Nanobody edits against a Streptomycetaceae recombinase family protein

The starting design is a nanobody that lies across a strand and a neighboring helix of its target, a recombinase family protein from Streptomycetaceae. All structures and outcomes here come from computer prediction, not measurement.

Target sequence: MTTRPLAFIYDRHATEDTTVLEMRLKACAKYVSAQGWGFGGWWVDKGDDALTDDRRPAFDILLHTLQATSADHPRVCLVHDFERLSRDDQARRIFTRRILLTGGWGETTRGETTKPGDNKRGLLTTPRAGA

Starting nanobody: QVQLVESGGGLVQAGGSLRLSCAASGLTFSNYIMGWFRQAPGKEREFVAAINWTGVTAYADSVKGRFTISRDNSKNTQYLQMNSLKPEDTAVYYCAAQKDGEGLTGDFPDYWGQGTQVTVSS

Predicted complex (target, then binder):
């Protein structure tokens, strides 16, 4: 049986108007479909929880879920863009390291990944040019 | 307390259609991700479709283009329209609900319905 990745979609959203959130979640759904991945769920930090780097209850639950998911499934924390994790560069690196420690990786709807070894810098990567 | 009640299952010929309904009580859809899972005999329960509180949908690859999830907030009811049914769609279909911000996975929805049998004959 082929073990395709499960996409665990993360976002954060501070305002009552969900128009931009809906657009980003639709882009994530399209990406999951285009990759042939399984759908793992939506985790969204809202309101004040979206505005701080030190308290992200939905992200924390996502990480626990990734940790608890069988290692037989590749596990992807999918975001529209890496600013969904944090706009602060150092905080983003901490968040991506926490994802990697679960055995999963982070990826954007443009194909950027946090997988180690895709480049030697160990930082967030840009999408690979075509094959 | 939350209750989810499915209806609309039954026997249908291949190529036919069914519409499943899931009426919810004890919750307001604006705070929940709603979804459908199914389990065929001898197989693990698998994700079919979900709709979140913003109206965004997700589908398993095996049902894309054939199944449509929707909701009617005024009736606190979600629907699964199943078209072009195949024998492989034979399963017990479960309605599921998960509070937003907590995900919706095959093993961990907060609430499940009792299930409704869908049988697709060749």
């Amino acid at each position: 049986m082929t073990t395709r990745p499960l996409a665990f979609i993360y976002d954060r959203h501070a305002t009552e108007d969900t128009t931009v959130l809906e657009m980003r979640l639709k882009a994530c759904a399209k990406y999951v479909s285009a990759q042939g991945w399984g759908f793992g769920g939506w985790w969204v930090d809202k309101g004040d929880d979206a505005l701080t780097d030190d308290r992200r209850p939905a992200f924390d639950i996502l990480l626990h879920t990734l940790q608890a998911t069988s290692a037989d499934h590749p596990r992807v924390c999918l975001v529209h863009d890496f600013e969904r994790l944090s706009r602060d560069d150092q905080a983003r690196r901490i968040f991506t390291r926490r994802i990697l420690l679960t055995g999963g990786w982070g990826e954007t709807t443009r194909g950027e990944t946090t997988k180690p070894g895709d480049n030697k810098r160990g930082l967030l990567t840009t999408p690979r040019a075509g094959a | 307390q939350v209750q989810l009640v499915e209806s609309g299952g039954g026997l249908v010929q291949a190529g036919g259609s069914l519409r499943l309904s899931c009426a919810a009580s004890g919750l307001t859809f604006s705070n929940y991700i709603m979804g459908w899972f199914r389990q065929a005999p001898g197989k693990e329960r698998e994700f079919v479709a979900a709709i979140n509180w913003t109206g965004v949908t997700a589908y398993a690859d095996s049902v894309k283009g054939r199944f449509t999830i929707s909701r009617d907030n005024s009736k606190n009811t979600q629907y699964l329209q199943m078209n072009s049914l195949k024998p492989e769609d034979t399963a017990v279909y479960y309605c599921a609900a998960q509070k937003d911000g907590e995900g919706l996975t095959g093993d961990f929805p907060d609430y499940w319905g009792q299930g409704t049998q869908v049988t697709v004959s060749s």

Numbering runs sequentially along each chain, not by an antibody scheme. The binder's CDR1 and CDR2 loops gather around target Trp42, with CDR2 also reaching the helix at Glu22, Leu25 and Lys26. CDR3 follows the strand from Gly40 to Lys46, and framework Phe47 meets target Phe39. Every edit is to the binder, and each mutant is compared with the working design, the best one up to that point.

Q: Trp53 in CDR2 rests against target Val44. What does Trp53→Ile do?

A: Predicted binding is about the same, and the edit is not kept. Ile53 only grazes target Lys46, while binder Thr54 gains a hydrogen bond to Glu22. The large ring seems dispensable.

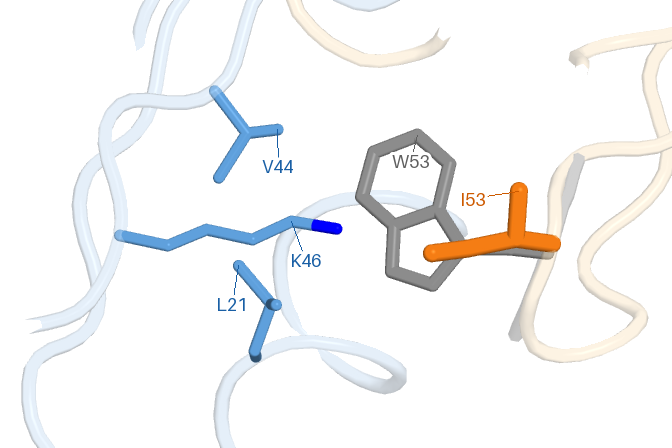
Trp53→Ile near target Leu21, Val44 and Lys46, with the old side chain gray, the new one orange and target residues blue. In every panel, a dashed line is a polar contact in that particular model; the text goes by what most predictions agree on, which may be fewer bonds.

Q: Asn52 in CDR2 contacts target Trp42, and Thr105 in CDR3 contacts Phe8, Gly40 and Trp43. How does Asn52→Ala + Thr105→Arg fare?

A: The pair is predicted to weaken binding and is dropped. Ala52 still meets Trp42, while Arg105 lies against target Leu6 and Gly40. A charge may suit this nonpolar patch poorly, but either edit could be responsible.

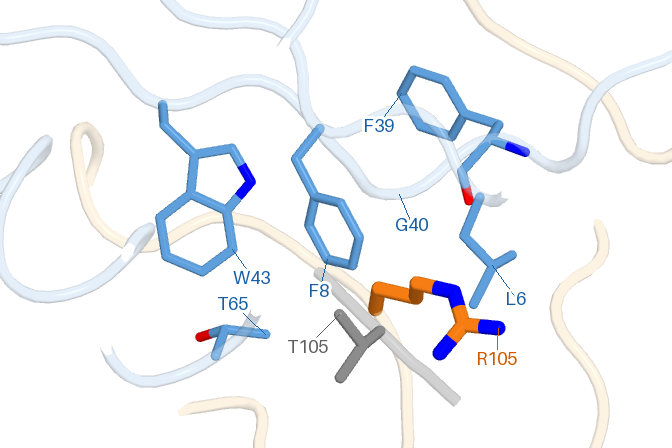
Thr105→Arg near target Leu6, Phe8, Gly40 and Trp43.

Q: Ala50 in CDR2 touches target Trp42, and Gly103 in CDR3 forms a backbone hydrogen bond with it. What follows from Ala50→Glu + Gly103→Ile?

A: This mutant is predicted to destabilize the complex greatly, and it cannot be placed reliably. Both edits add bulk beside Trp42, so crowding by either is plausible.

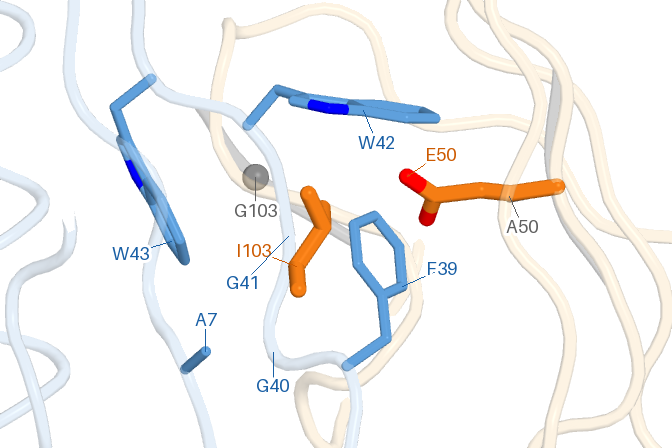
Ala50→Glu + Gly103→Ile laid onto the earlier pose, near target Phe39, Gly40, Trp42 and Trp43.

Q: Gly101 in CDR3 brushes target Trp42, Trp43, Val44 and Ala58. What about Gly101→Asp?

A: Predicted stability hardly moves, so glycine stays. Asp101 merely skims Trp43 and finds no partner for its charge.

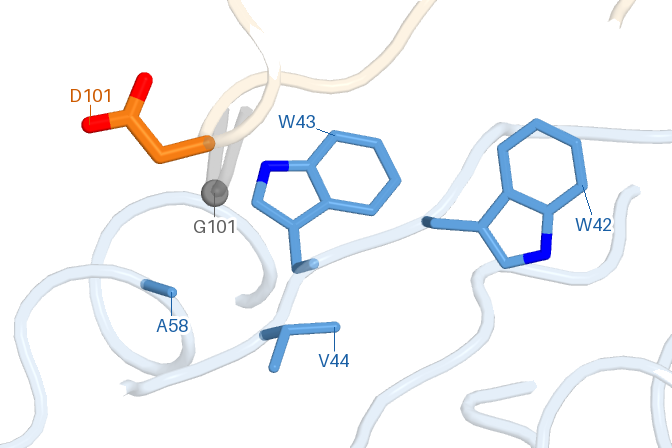
Gly101→Asp near target Trp42, Trp43 and Val44.

Q: Binder Trp53 still leans on target Val44. What does Trp53→Met do?

A: It is predicted to weaken binding sharply, leaving the binder's placement uncertain. Since isoleucine is tolerated, losing the ring cannot be the whole reason, and the contacts do not explain the difference.

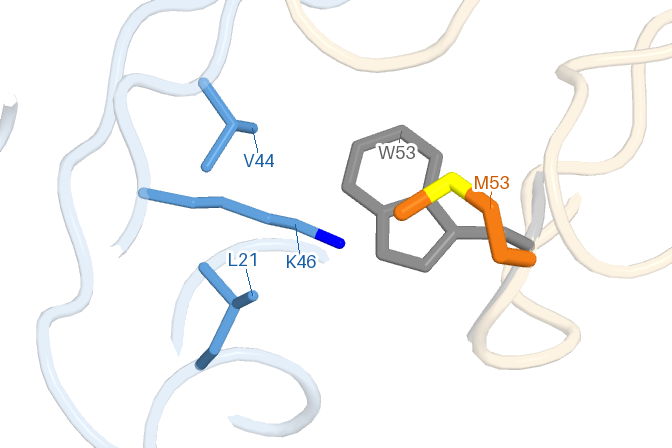
Trp53→Met near target Leu21, Val44 and Lys46.

Q: In CDR2, Thr54 touches target Thr18 and Glu22, while Val56 nestles among Glu22, Leu25, Lys26 and Trp42. How does Thr54→Phe + Val56→Arg fare?

A: The pair is predicted to destabilize the complex severely, and no dependable pose emerges. Either larger side chain might crowd the helix, and arginine would bring a positive charge near Lys26.

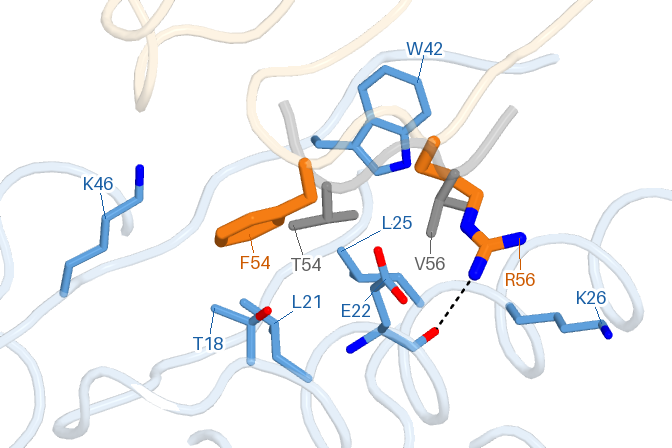
Thr54→Phe + Val56→Arg near target Thr18, Glu22, Leu25, Lys26 and Trp42.

Q: Binder Ala58 in CDR2 sits against target Phe39 and Trp42. What does Ala58→Ile do?

A: The edit is predicted to strengthen binding and enters the working design. Ile58 keeps both aromatic neighbors and also reaches Ala29 and Val32 on the helix, probably filling a hydrophobic hollow that alanine leaves partly empty. Binder Thr54 trades target Thr18 for Leu21.

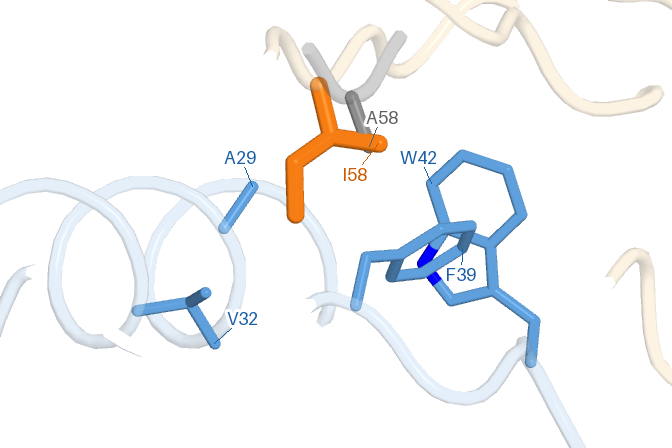
Ala58→Ile among target Ala29, Val32, Phe39 and Trp42.

Q: Binder Ile58 now contacts target Ala29, Val32, Phe39 and Trp42. What happens with Ile58→Trp?

A: Tryptophan is predicted to destabilize the complex, so isoleucine remains. Trp58 retains those neighbors and adds target Ser33, but touching more need not mean fitting better. The hollow may favor a medium-sized side chain.

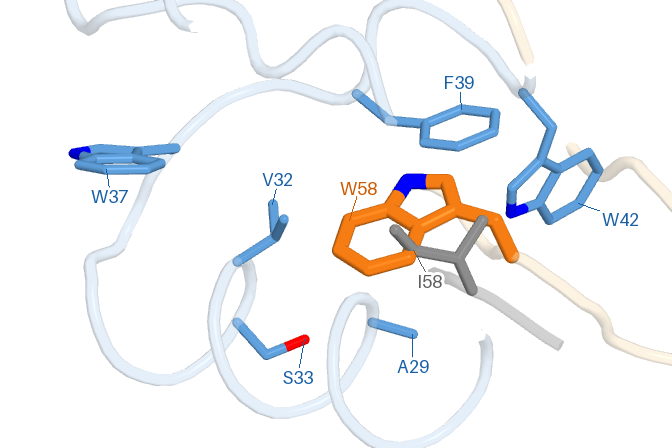
Ile58→Trp near target Ala29, Val32, Ser33, Phe39 and Trp42.

Q: Binder Asn52 lies against target Trp42. What does Asn52→Tyr do?

A: It is predicted to weaken binding greatly, with no trustworthy placement on the target. There may be too little room beside Trp42 for another ring.

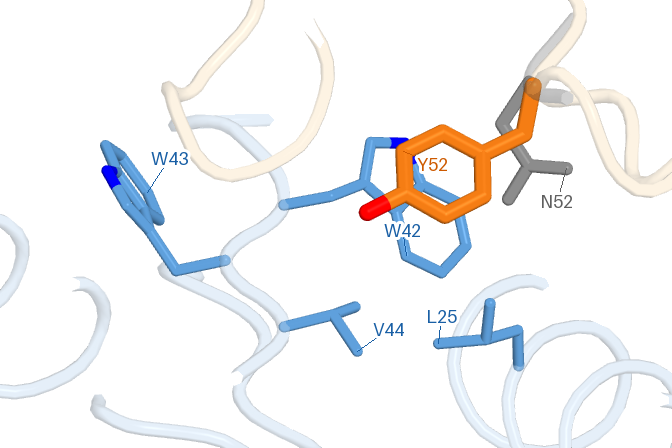
Asn52→Tyr near target Leu25, Trp42 and Val44.

Q: Binder Thr54 touches target Leu21 and Glu22. How does Thr54→Arg fare?

A: A large loss of stability is predicted. Arg54 meets target Thr18 and Glu22 without forming a salt bridge, and binder Val56 loses its contact with Glu22. A long side chain probably disturbs the loop's fit against the helix.

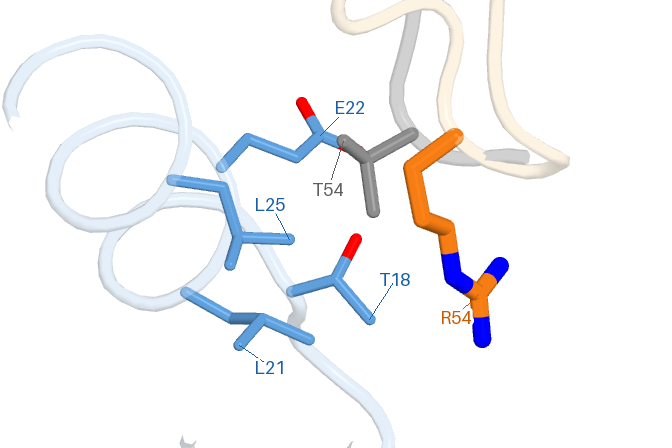
Thr54→Arg near target Thr18, Leu21, Glu22 and Leu25.

Q: Glu102 in CDR3 makes only light contact with target Trp42 and Trp43. What does Glu102→Phe do?

A: This edit is predicted to stabilize the complex and is carried forward. Phe102 only skims target Phe39, Gly40 and Gly41, but binder Gly101 gains a backbone hydrogen bond with Trp42, while Asp100 loses its salt bridge to Lys46. The benefit may come from reseating the loop or removing a charge from a nonpolar area.

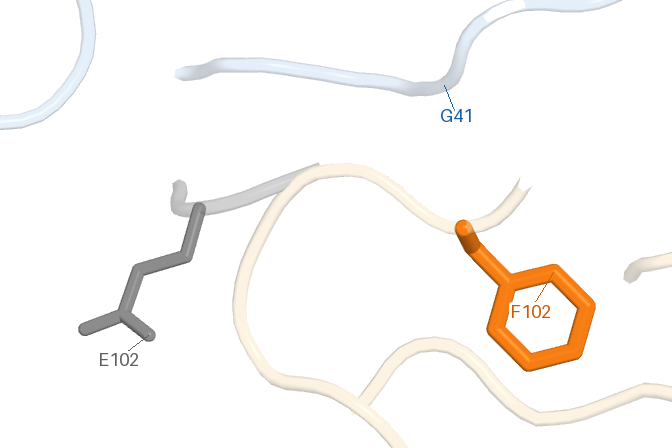
Glu102→Phe near target Gly41, with the old binder laid onto the new pose.

Q: Binder Ala50 touches target Trp42, and Phe102 grazes Phe39, Gly40 and Gly41. What follows from Ala50→Lys + Phe102→Leu?

A: Together they are predicted to weaken binding greatly. Lys50 still meets Trp42 and Leu102 brushes target Trp43 and Ile61, but the binder shifts. Its Phe47 leaves Phe39, Ile58 leaves Val32, and the Gly101 backbone bond disappears, though the Asp100 salt bridge returns. Lysine may be too long for its site, but the edits cannot be separated.

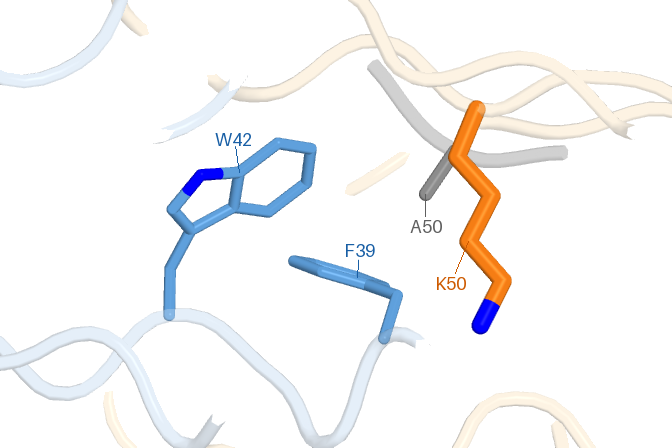
Ala50→Lys near target Phe39 and Trp42.

Q: Binder Asn52 contacts target Trp42, and Phe102 lies loosely along Phe39 to Gly41. What about Asn52→Tyr + Phe102→Gln?

A: The mutant is predicted to destabilize the complex strongly, and its pose is unresolved. Tyr52 does similar damage alone, so this says little about Gln102.

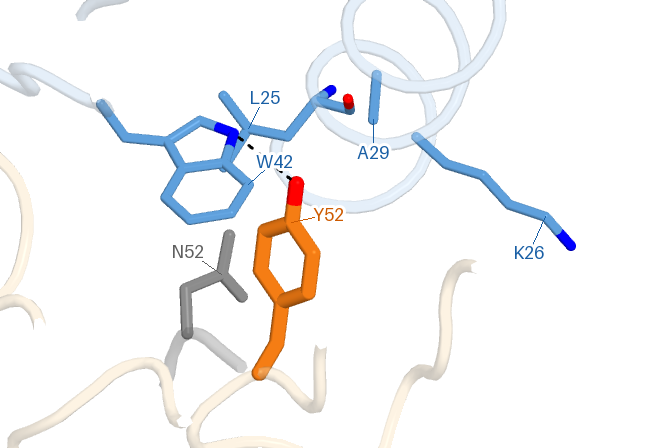
Asn52→Tyr near target Leu25, Lys26, Ala29 and Trp42.

Q: Ile33 in CDR1 rests on target Trp42, and Leu104 in CDR3 grazes Leu6 and Phe39. How does Ile33→Ser + Leu104→Val fare?

A: The pair is predicted to strengthen binding, and both edits join the working design. Binder Ser33 hydrogen-bonds to Trp42, while Val104 settles against Phe39 and Gly40 and bonds to the Gly40 backbone. Binder Phe102 takes over the backbone bond with Trp42, Gln98 meets Trp43, and the Asp100 salt bridge to Lys46 is restored. Smaller side chains may let CDR3 pair more closely with the strand, though neither edit can take sole credit.

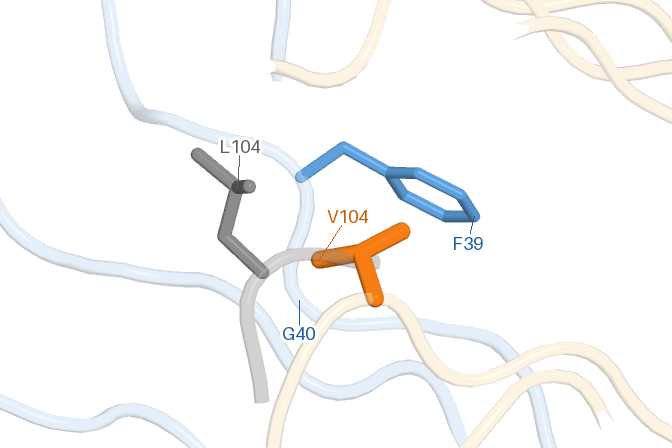
Leu104→Val beside target Phe39 and Gly40.

Q: Binder Val104 touches target Phe39 and pairs with the Gly40 backbone. What does Val104→Tyr do?

A: Binding is predicted to weaken, so valine stays. Tyr104 keeps the backbone bond but loses Phe39, and binder Ser33 loses its hydrogen bond to Trp42. The ring probably unsettles the surrounding fit.

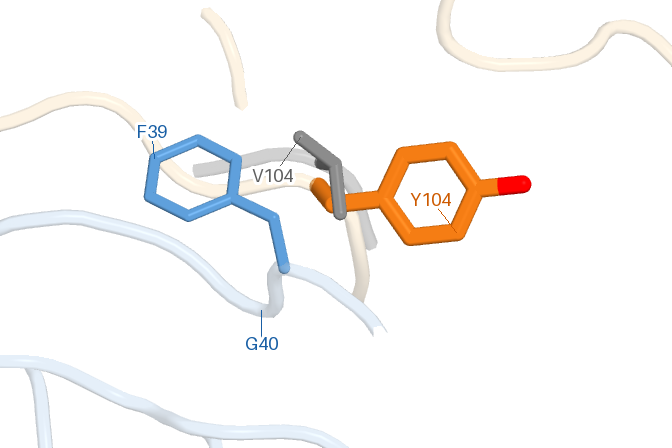
Val104→Tyr beside target Phe39 and Gly40.

Q: Thr57 in CDR2 only brushes target Ala29. What about Thr57→Asn?

A: The predicted complex is about as stable as before, and threonine is retained. Asn57 grazes Ala29 and Trp42, suggesting a peripheral position.

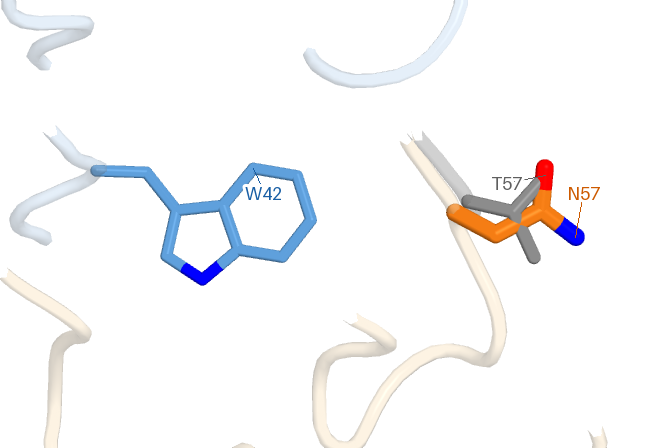
Thr57→Asn near target Trp42.

Q: Binder Phe102 now lies against target Trp42 and bonds to its backbone. What does Phe102→Met do?

A: Predicted binding is essentially unchanged, and the edit is set aside. Met102 loses the packing but preserves the backbone bond, so an aromatic ring seems optional here.

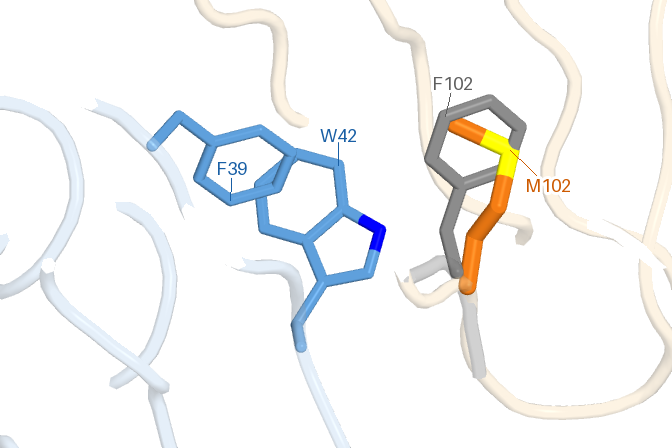
Phe102→Met near target Phe39 and Trp42.

Q: Binder Thr105 now just skims target Leu6, Phe8, Thr65 and Thr69. How does Thr105→Leu fare?

A: It makes little predicted difference and is not adopted. Leu105 stays in loose contact with Leu6, Phe8 and Thr69, apparently too loose for its hydrophobic surface to help.

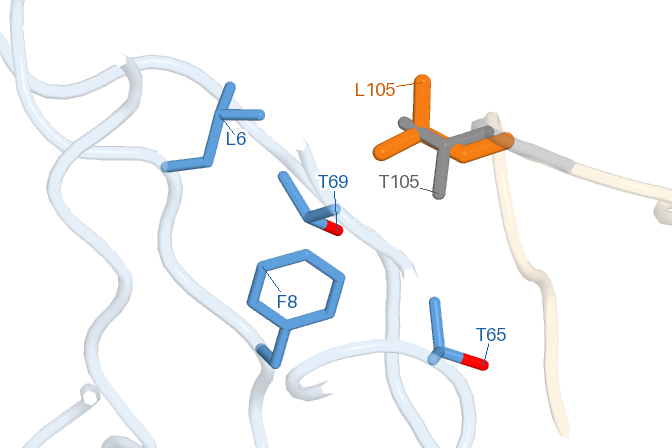
Thr105→Leu near target Leu6, Phe8, Thr65 and Thr69.

The best design overall carries Ile33→Ser + Ala58→Ile + Glu102→Phe + Leu104→Val. It is predicted to bind far more strongly than the starting design, and its interface is modelled with confidence.

Final nanobody: QVQLVESGGGLVQAGGSLRLSCAASGLTFSNYSMGWFRQAPGKEREFVAAINWTGVTIYADSVKGRFTISRDNSKNTQYLQMNSLKPEDTAVYYCAAQKDGFGVTGDFPDYWGQGTQVTVSS

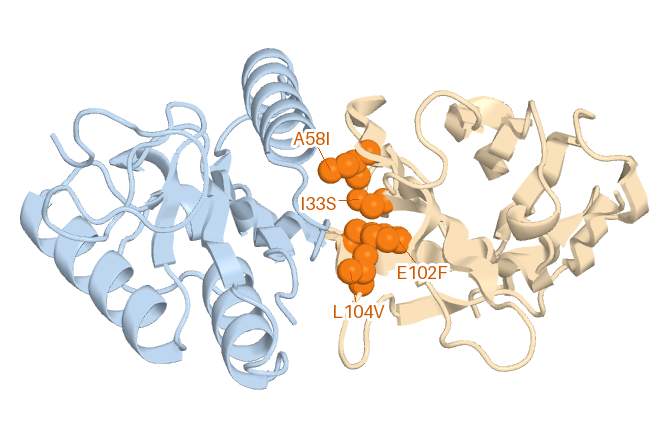
The whole final complex, with the target pale blue, the binder pale orange and side chains that differ from the start as orange spheres.

The predictions favor a binder built around target Trp42 and Phe39. Binder position 58 suits a medium hydrophobic side chain that joins these rings to Ala29 and Val32, with isoleucine ahead of both alanine and tryptophan. Compact Thr54 and Val56 fit against the helix, and framework Phe47 covers Phe39. Along the strand, the favored CDR3 makes backbone hydrogen bonds from position 102 to Trp42 and from position 104 to Gly40. Phenylalanine or methionine serves at 102, and valine at 104 works alongside serine at 33. At the edges, the final model retains salt bridges from binder Asp100 to target Lys46 and from binder Asp61 to target Arg4.

The predictions disfavor tyrosine at binder positions 52 and 104, methionine at 53 and arginine at 54. Long charged residues at 50, 56 and 105 and isoleucine at 103 are also suspect, though each appears only with a second edit. Overall, they favor filling the hydrophobic hollow without overfilling it and leaving CDR3 room to lie along the strand.